# Reshaping a minibinder against an Acinetobacter pRiA4b ORF-3 family protein

A tryptophan sat in an acidic loop at one end of the binding site, near a run of strands rich in hydrophobic side chains. The target was a plasmid pRiA4b ORF-3 family protein from Acinetobacter, possibly just one domain of it, and the binder had 94 residues. Every structure and binding outcome here was computed, and none was measured.

Target: LKSSDEVFQLKISLLGSDPEIWRTIQISSAATLSRLHKAIQSAFDWEDSHLHEFTTIKHEKINKRQKLKEVLRVGKKIIYTYDLSL

Starting binder: GYELDPEGRGTVPPEALDRSPRGLPGVRINALAGVDPTDRESVRAALRRELAAFRLMKNRERRRRKVAAAERLLAEVDRRDPADIYRELAAALQ

Structure prediction before any mutation:
């Protein structure tokens, strides 16, 4: 379909942490946000046992079925929240 | 919450994505991006960051194991070659 798969390099950092807690991942721009969720879980070695969501920086929910290339661009940050209960 | 910051967009060879290891095709994870393995302070900062991240793990036994490994490496970082400490940290991240 597309020649080479384009990838995003994403820095995933915990807001307000000191020291800054982060991982960098590379992931296909054609991946869905649901796939990104799994990648984030793996990057921090979490067990995917809690609710999650993605939002814009203005806290507008983003549909997890959307592809990264549809919602991300360099310089445009989004928010991932995990363990929404309590 | 976690902030996701797209730092770049590029093209990778298809074979690199097709051969992505560890059960997540098309994903690469780099916990040590930007770490200079020959710079003791760079390696120390990475150890402190990774220790903080390991403490967030939910699985008690895995958390205990990873925390202990990072704490041991921190205790040794001033008296061992930082490149060796870096390699052991990379191994602990699996």
């Amino acid at each position: 379909l597309k020649s080479s798969d384009e990838v995003f390099q994403l820095k995933i950092s915990l807001l307000g942490s000191d020291p800054e807690i982060w991982r960098t991942i590379q992931i296909s721009s054609a991946a869905t946000l649901s796939r990104l969720h799994k990648a984030i879980q793996s990057a921090f070695d979490w067990e995917d046992s809690h609710l999650h969501e993605f939002t814009t920086i203005k806290h507008e929910k983003i549909n997890k079925r959307q592809k990264l290339k549809e919602v991300l661009r360099v310089g445009k940050k989004i928010i991932y929240t995990y363990d929404l209960s309590l | 919450g976690y902030e996701l910051d797209p730092e770049g967009r590029g093209t990778v060879p298809p074979e690199a994505l097709d051969r992505s290891p560890r059960g997540l095709p098309g994903v690469r994870i780099n916990a040590l991006a930007g770490v200079d393995p020959t710079d003791r302070e760079s390696v120390r900062a990475a150890l402190r960051r990774e220790l903080a991240a390991f403490r967030l793990m939910k699985n008690r036994e895995r958390r205990r194991r990873k925390v202990a490994a990072a704490e041991r490496l921190l205790a040794e970082v001033d008296r061992r070659d930082p490149a060796d400490i870096y390699r052991e940290l990379a191994a602990a991240l699996q």

The binder's first strand paired with target backbone around Gln9 to Leu15 and Ile78 to Tyr80, and its second strand ran along target Thr24 to Gln26. Its helices reached target Arg23 and Asp45, the neighbor of that tryptophan, Trp46. Each candidate was built on the running best and compared with it.

## Candidate 1: E50D

E50D, in the binder's first helix, left predicted binding about the same. The shorter aspartate still formed the salt bridge to target Arg23, so either acid seemed adequate. Binder Ala31 and Ala33 lost their packing on target Arg23 and Trp22 without evident cost. The starting design remained the running best.

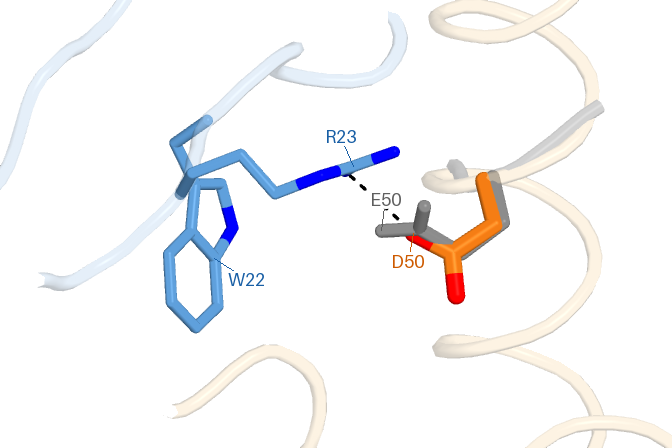
E50D beside target Trp22 and Arg23, with the old side chain gray, the new one orange and target residues blue. Dashes in these pictures mark polar contacts in a single prediction; the text counts only contacts that most of the models share.

## Candidate 2: G8M

With G8M in the first strand, predicted binding was stronger. Glycine had offered only backbone hydrogen bonding to target Gln9. Methionine kept that and packed against the same residue. The added contact may have helped, as may methionine's greater preference for strand geometry. This became the running best.

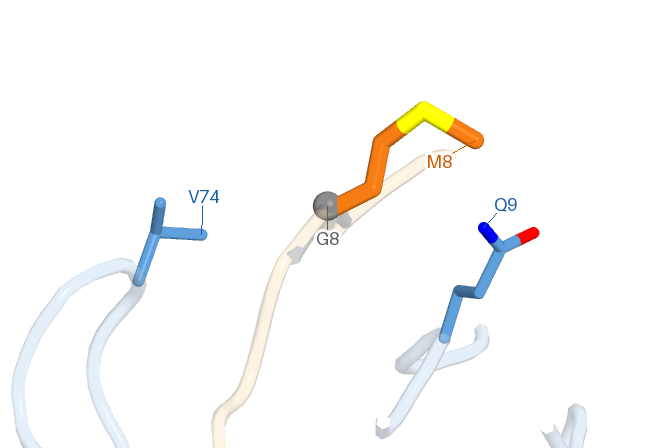
G8M with target Gln9 and Val74.

## Candidate 3: E3R/A33L

E3R/A33L was predicted to bind much more tightly. In the first strand, binder Glu3 had paired with the backbone of target Ser13 and formed a salt bridge to Lys77. Arg3 instead paired with target Leu15, packing on it and Thr81. Binder loop position 33 traded target Trp22 for Thr24.

The pose had shifted, with the first strand sliding by two residues. Binder Tyr2 now paired with target Tyr82, Asp5 inherited the Lys77 salt bridge, Pro6 faced Ile12 and Ile78, and Met8 lay against Phe8, Leu10 and Leu72. The new register plausibly explained the gain, but neither replacement could be credited alone. Both were carried forward.

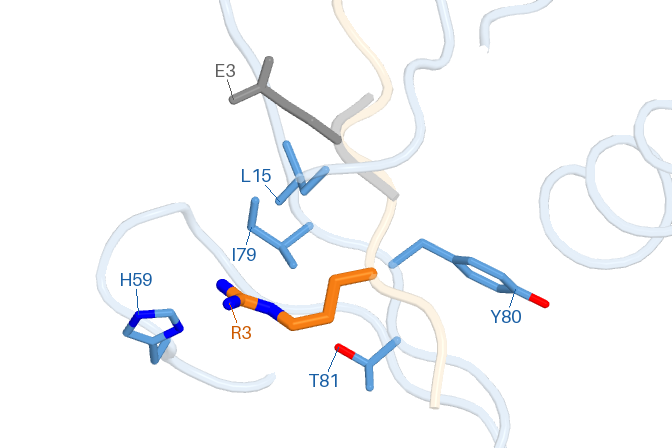
E3R near target Leu15, Ile79, Tyr80 and Thr81, with the old binder laid onto the new pose.

## Candidate 4: P6V

P6V strengthened predicted binding. Binder Pro6 had packed on target Ile12, Leu36, Ile78 and Tyr80. Valine retained only Ile12 and Ile78, along with the backbone pairing to Ile78, so extra packing was not the explanation. More likely, a beta-branched residue with a free backbone NH suited the strand better than proline. Val6 joined the running best.

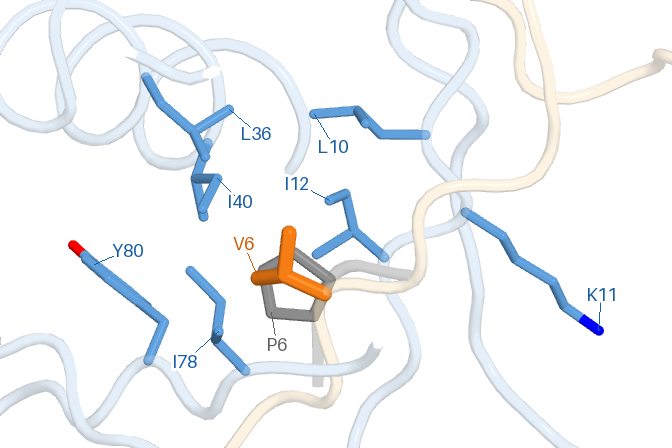
P6V among target Ile12, Leu36, Ile78 and Tyr80.

## Candidate 5: D5E

Predicted binding hardly moved with D5E. Like aspartate, glutamate at this first-strand position paired with target Ser13, packed on Leu15 and formed a salt bridge to Lys77. Its longer side chain added packing on target Lys77 and Ile79 to no apparent benefit, and Asp5 stayed.

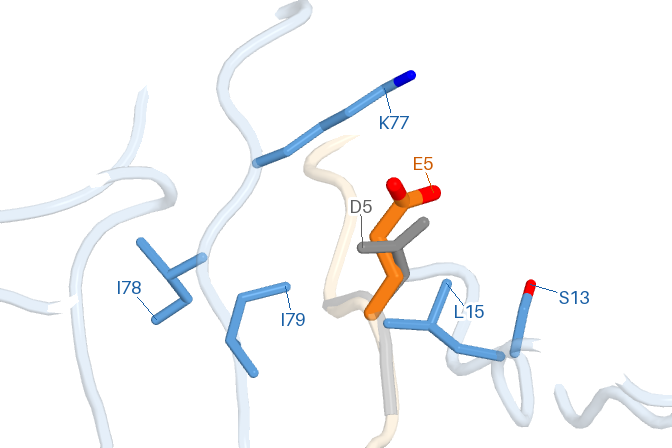
D5E with target Ser13, Leu15, Lys77 and Ile79.

## Candidate 6: E50L

The E50L candidate was predicted to bind more weakly and was dropped. Leucine could not form the salt bridge to target Arg23 and only grazed it. Binder Arg49 also lost its packing on target Glu20 and Ile21. Since aspartate had been tolerated, negative charge seemed to be what this helix position needed.

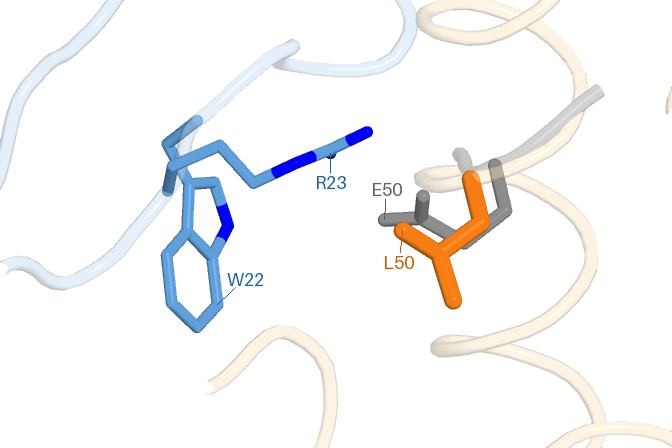
E50L beside target Trp22 and Arg23.

## Candidate 7: R49W

R49W made predicted binding much weaker. From the first helix, binder Arg49 had lain across target Glu20, Ile21 and Trp22, whereas tryptophan packed only on Trp22. A rigid ring probably fitted this surface less well than a long, flexible chain, and it gave up a positive charge near Glu20. Arginine was retained.

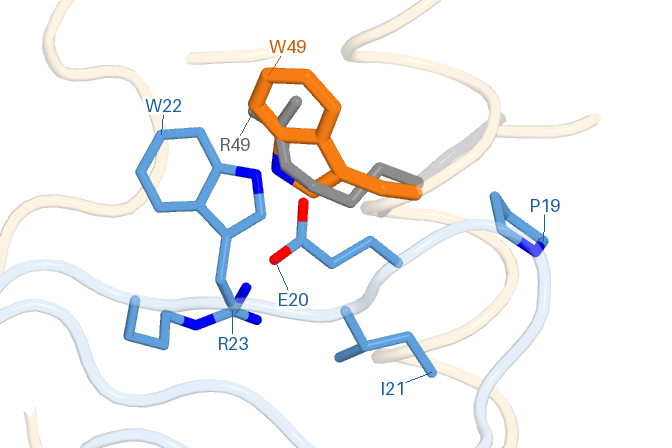
R49W against target Glu20, Ile21 and Trp22.

## Candidate 8: D5H

D5H made no appreciable difference to predicted binding. Histidine kept the backbone pairing with target Ser13 and the packing on Leu15, but simply rested against Lys77 where aspartate had formed a salt bridge. That charge pair therefore looked dispensable. The running best was unchanged.

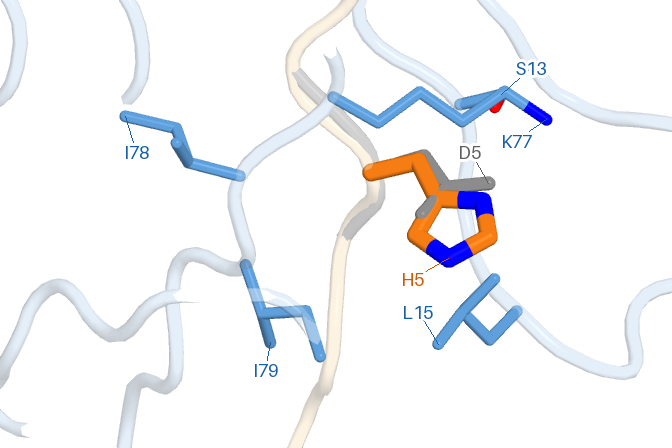
D5H with target Ser13, Leu15 and Lys77.

## Candidate 9: R28P

Predicted binding was weaker with R28P, in the binder's second strand. Proline preserved backbone pairing with target Gln26 and added packing there, but binder Val27 lost target Ala39, and Val6 lost Ile12. Proline's constrained backbone may have distorted the strand and unsettled contacts elsewhere. It was not kept.

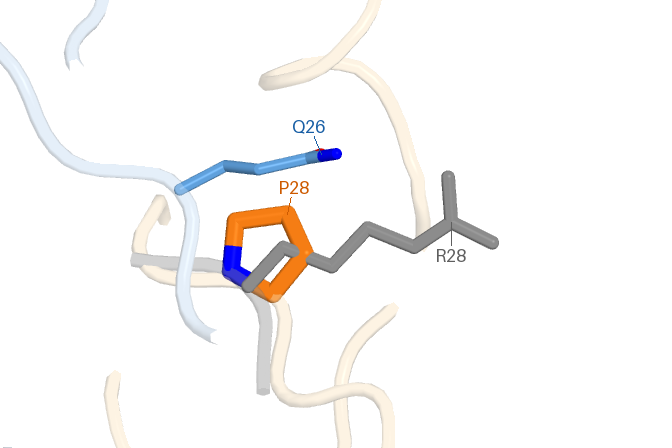
R28P next to target Gln26.

## Candidate 10: V27L

V27L also weakened predicted binding, so valine stayed. Both side chains packed from the second strand onto target Ile27 and Ala39, and the contacts did not explain the difference. Leucine's extra bulk or lower strand preference may have counted against it.

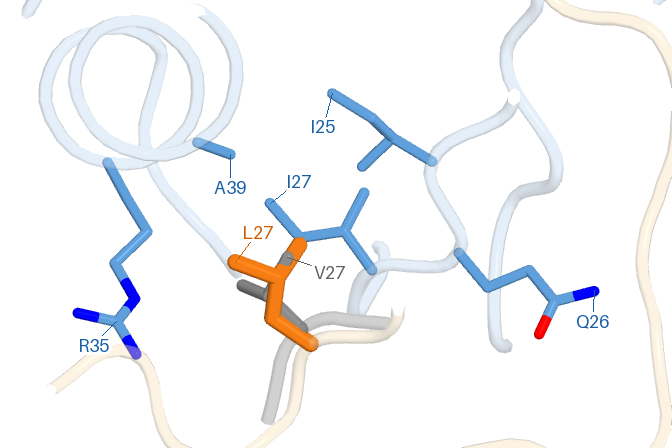
V27L near target Ile27 and Ala39.

## Candidate 11: M8E

With M8E, the binder was predicted to bind more weakly. Its Met8 had packed on target Phe8, Leu10, Leu72, Arg73 and Val74. Glutamate gained a hydrogen bond to the Val74 backbone but lost the Leu72 packing and the backbone pairing with Lys76. Placing a carboxylate in this largely hydrophobic patch probably cost more than the new bond repaid. Met8 remained.

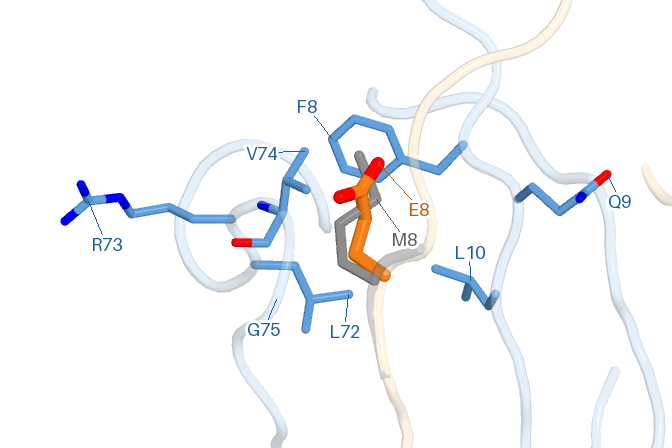
M8E among target Phe8, Leu10, Leu72, Arg73 and Val74.

## Candidate 12: G1A

G1A left predicted binding essentially level. The binder's N-terminal glycine had only brushed target Tyr82 and Asp83, and alanine did little more, also skimming Thr81. A methyl group at the fringe of the interface apparently had little to offer, and it was not adopted.

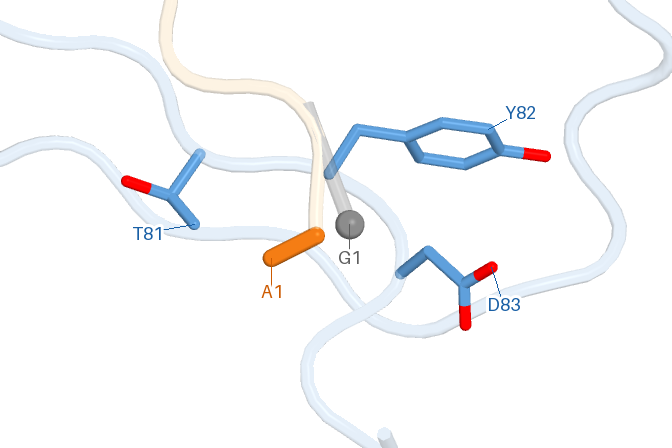
G1A near target Thr81, Tyr82 and Asp83.

## Candidate 13: V27F/R28H

The second-strand pair V27F/R28H gave weaker predicted binding and was discarded. Phenylalanine kept target Ile27 and Ala39 and reached Arg35, while histidine kept the Gln26 backbone pairing and added packing there. Binder Leu24, however, lost target Lys38. Crowding at position 27 would fit the V27L result, though the two replacements could not be separated.

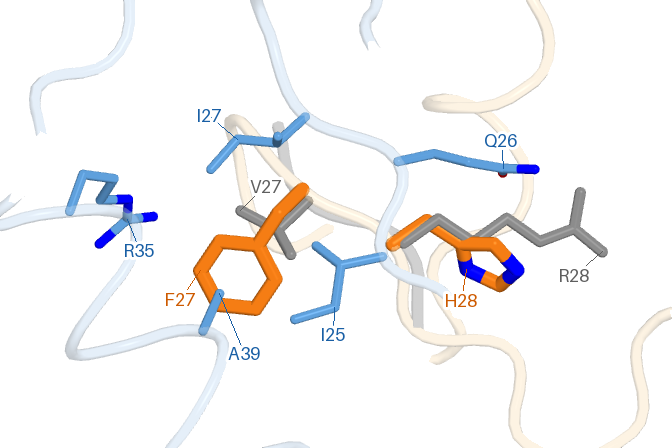
V27F/R28H with target Gln26, Ile27, Arg35 and Ala39.

## Candidate 14: R3K/G26K

R3K/G26K was predicted to bind about as tightly as the running best, which stood. Binder Lys3 preserved arginine's pairing and packing with target Leu15 and added packing and a hydrogen bond to Thr81. In the loop, Gly26 had skimmed target Gln26 to Ser28, and lysine skimmed only Gln26. Binder Leu24 again lost target Lys38. Either both replacements were neutral or their effects cancelled.

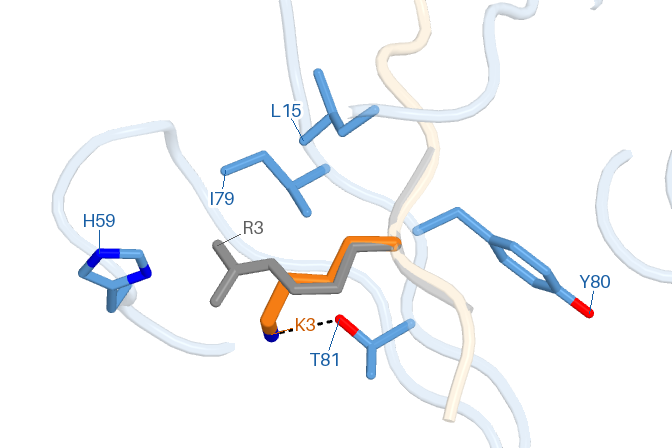
R3K near target Leu15, Ile79, Tyr80 and Thr81.

## Candidate 15: G10L

Predicted binding weakened with G10L, and glycine was retained. Since the register shift, binder Gly10 had paired with the backbone of target Gln9. Leucine kept that pairing and added packing on Gln9, much as G8M had in the earlier pose, so these contacts did not account for the loss. Glycine's flexibility may have been useful this close to the strand's end.

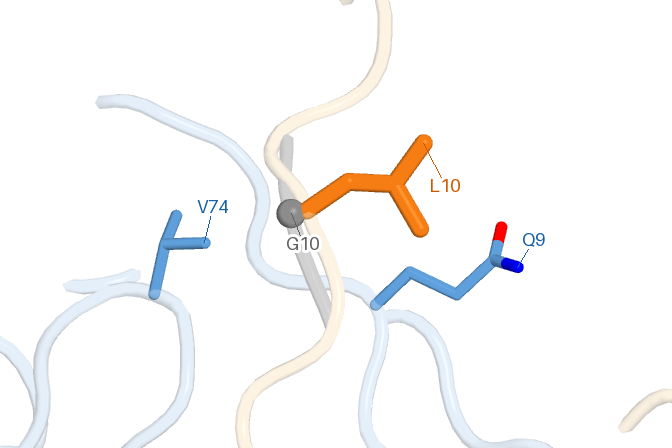
G10L with target Gln9 and Val74.

## Candidate 16: K58E

The loop replacement K58E was predicted to bind more tightly. Binder Lys58 had only packed on target Trp46 and Glu47. Glutamate kept those contacts, paired with the Asp45 backbone, hydrogen bonded to the Glu47 backbone, and both packed on and hydrogen bonded to Tyr82. This network apparently outweighed the like charge of nearby target Glu47, something net charge alone would not have suggested. It became the running best.

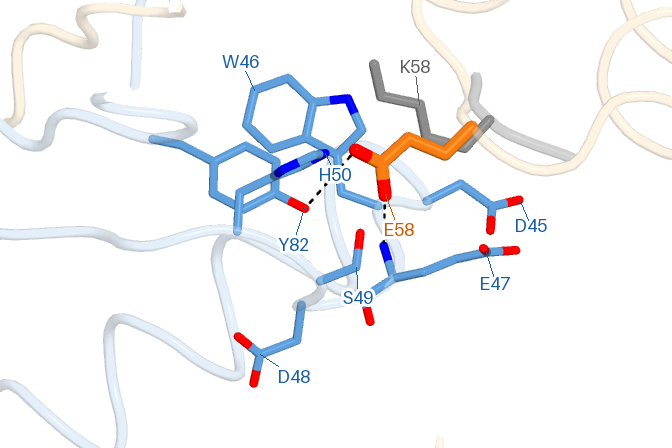
K58E with target Asp45, Trp46, Glu47 and Tyr82.

## Candidate 17: R28A

R28A had no clear effect on predicted binding and was not carried forward. Alanine made the same backbone pairing with target Gln26 as arginine had. The long, charged side chain thus seemed unnecessary, supporting the idea that proline's problem at this position had been its backbone.

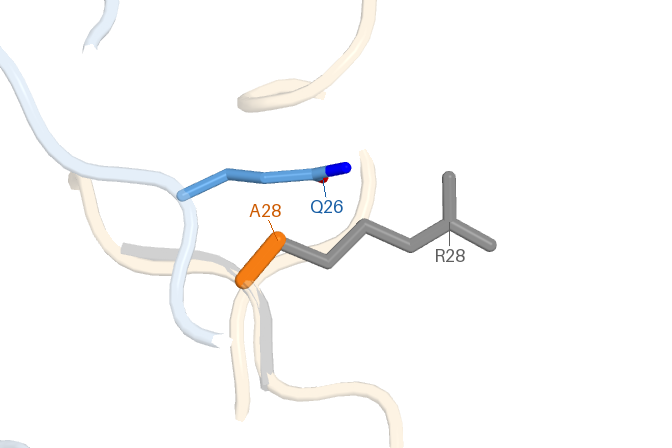
R28A next to target Gln26.

## Candidate 18: A16M

With A16M, predicted binding stayed much as it was. Alanine in this binder loop had scarcely reached target Gln26, while methionine packed against it. Extra contact with a polar side chain evidently added little here, and Ala16 stayed.

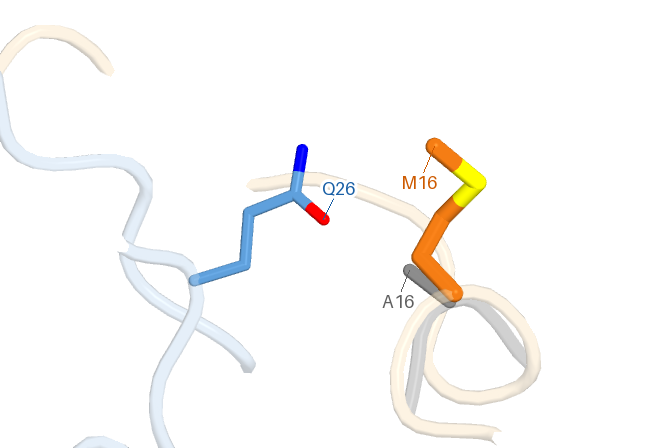
A16M beside target Gln26.

## Candidate 19: D5N/A31Y

D5N/A31Y produced no real change in predicted binding. Binder Asn5 kept its contacts with target Ser13 and Leu15 but gave up the Lys77 salt bridge, echoing D5H. In the loop, Tyr31 packed on target Arg23 as alanine had. Binder Arg49 also lost target Glu20 and Ile21, suggesting that those contacts alone did not explain the earlier penalties at positions 49 and 50. Neither replacement was kept.

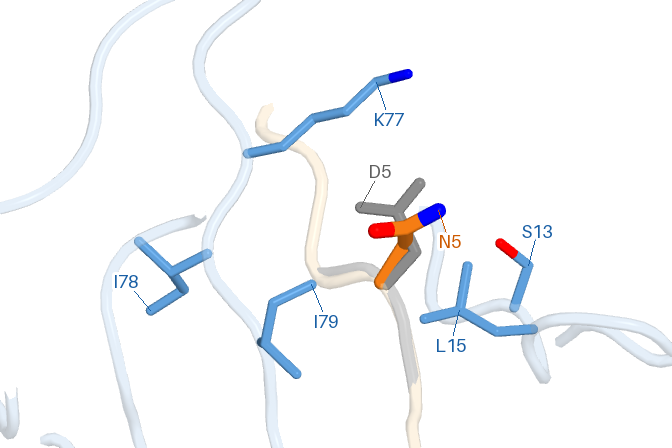
D5N with target Ser13, Leu15 and Lys77.

## What this target wants from a binder

The overall best was candidate 16, carrying E3R/P6V/G8M/A33L/K58E. It had a confidently modelled interface and was predicted to bind much more tightly than the starting design.

Final binder: GYRLDVEMRGTVPPEALDRSPRGLPGVRINALLGVDPTDRESVRAALRRELAAFRLMENRERRRRKVAAAERLLAEVDRRDPADIYRELAAALQ

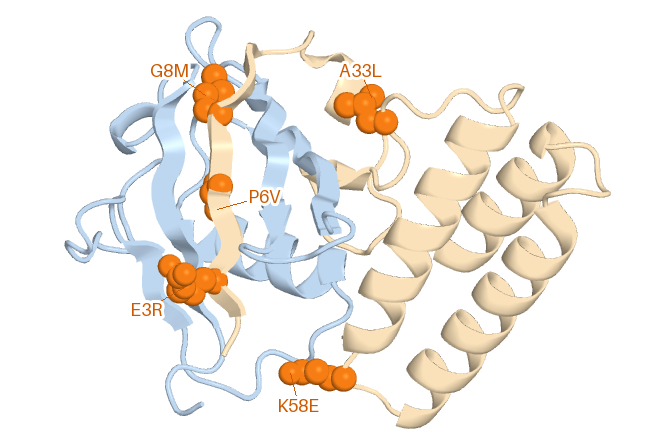
The final complex, with the target pale blue, the binder pale orange and side chains that differ from the start as orange spheres.

The predictions favored a first strand paired with target backbone on both sides, in the shifted register, with hydrophobic side chains at alternating positions. Binder Tyr2 and Leu4 covered target Leu14 and Trp46, Val6 met Ile12 and Ile78, and Met8 lay against Phe8, Leu10 and Leu72. Positions 2 and 4 were never varied, so their role rested on contacts alone. Binder position 5 accepted acidic or neutral polar residues, while position 10 preferred glycine to leucine.

In the second strand, the predictions favored a compact valine at binder position 27 and backbone pairing at 28, where alanine sufficed. Beyond the strands, they favored arginine at 49 along target Glu20 to Trp22, an acid at 50 facing Arg23, and glutamate at 58 linking the Trp46 loop to Tyr82.

They argued against proline at binder positions 6 and 28, an acid at 8, extra bulk at 10 or 27, leucine at 50 and especially tryptophan at 49. Larger side chains at peripheral positions such as 1 and 16 brought no predicted gain.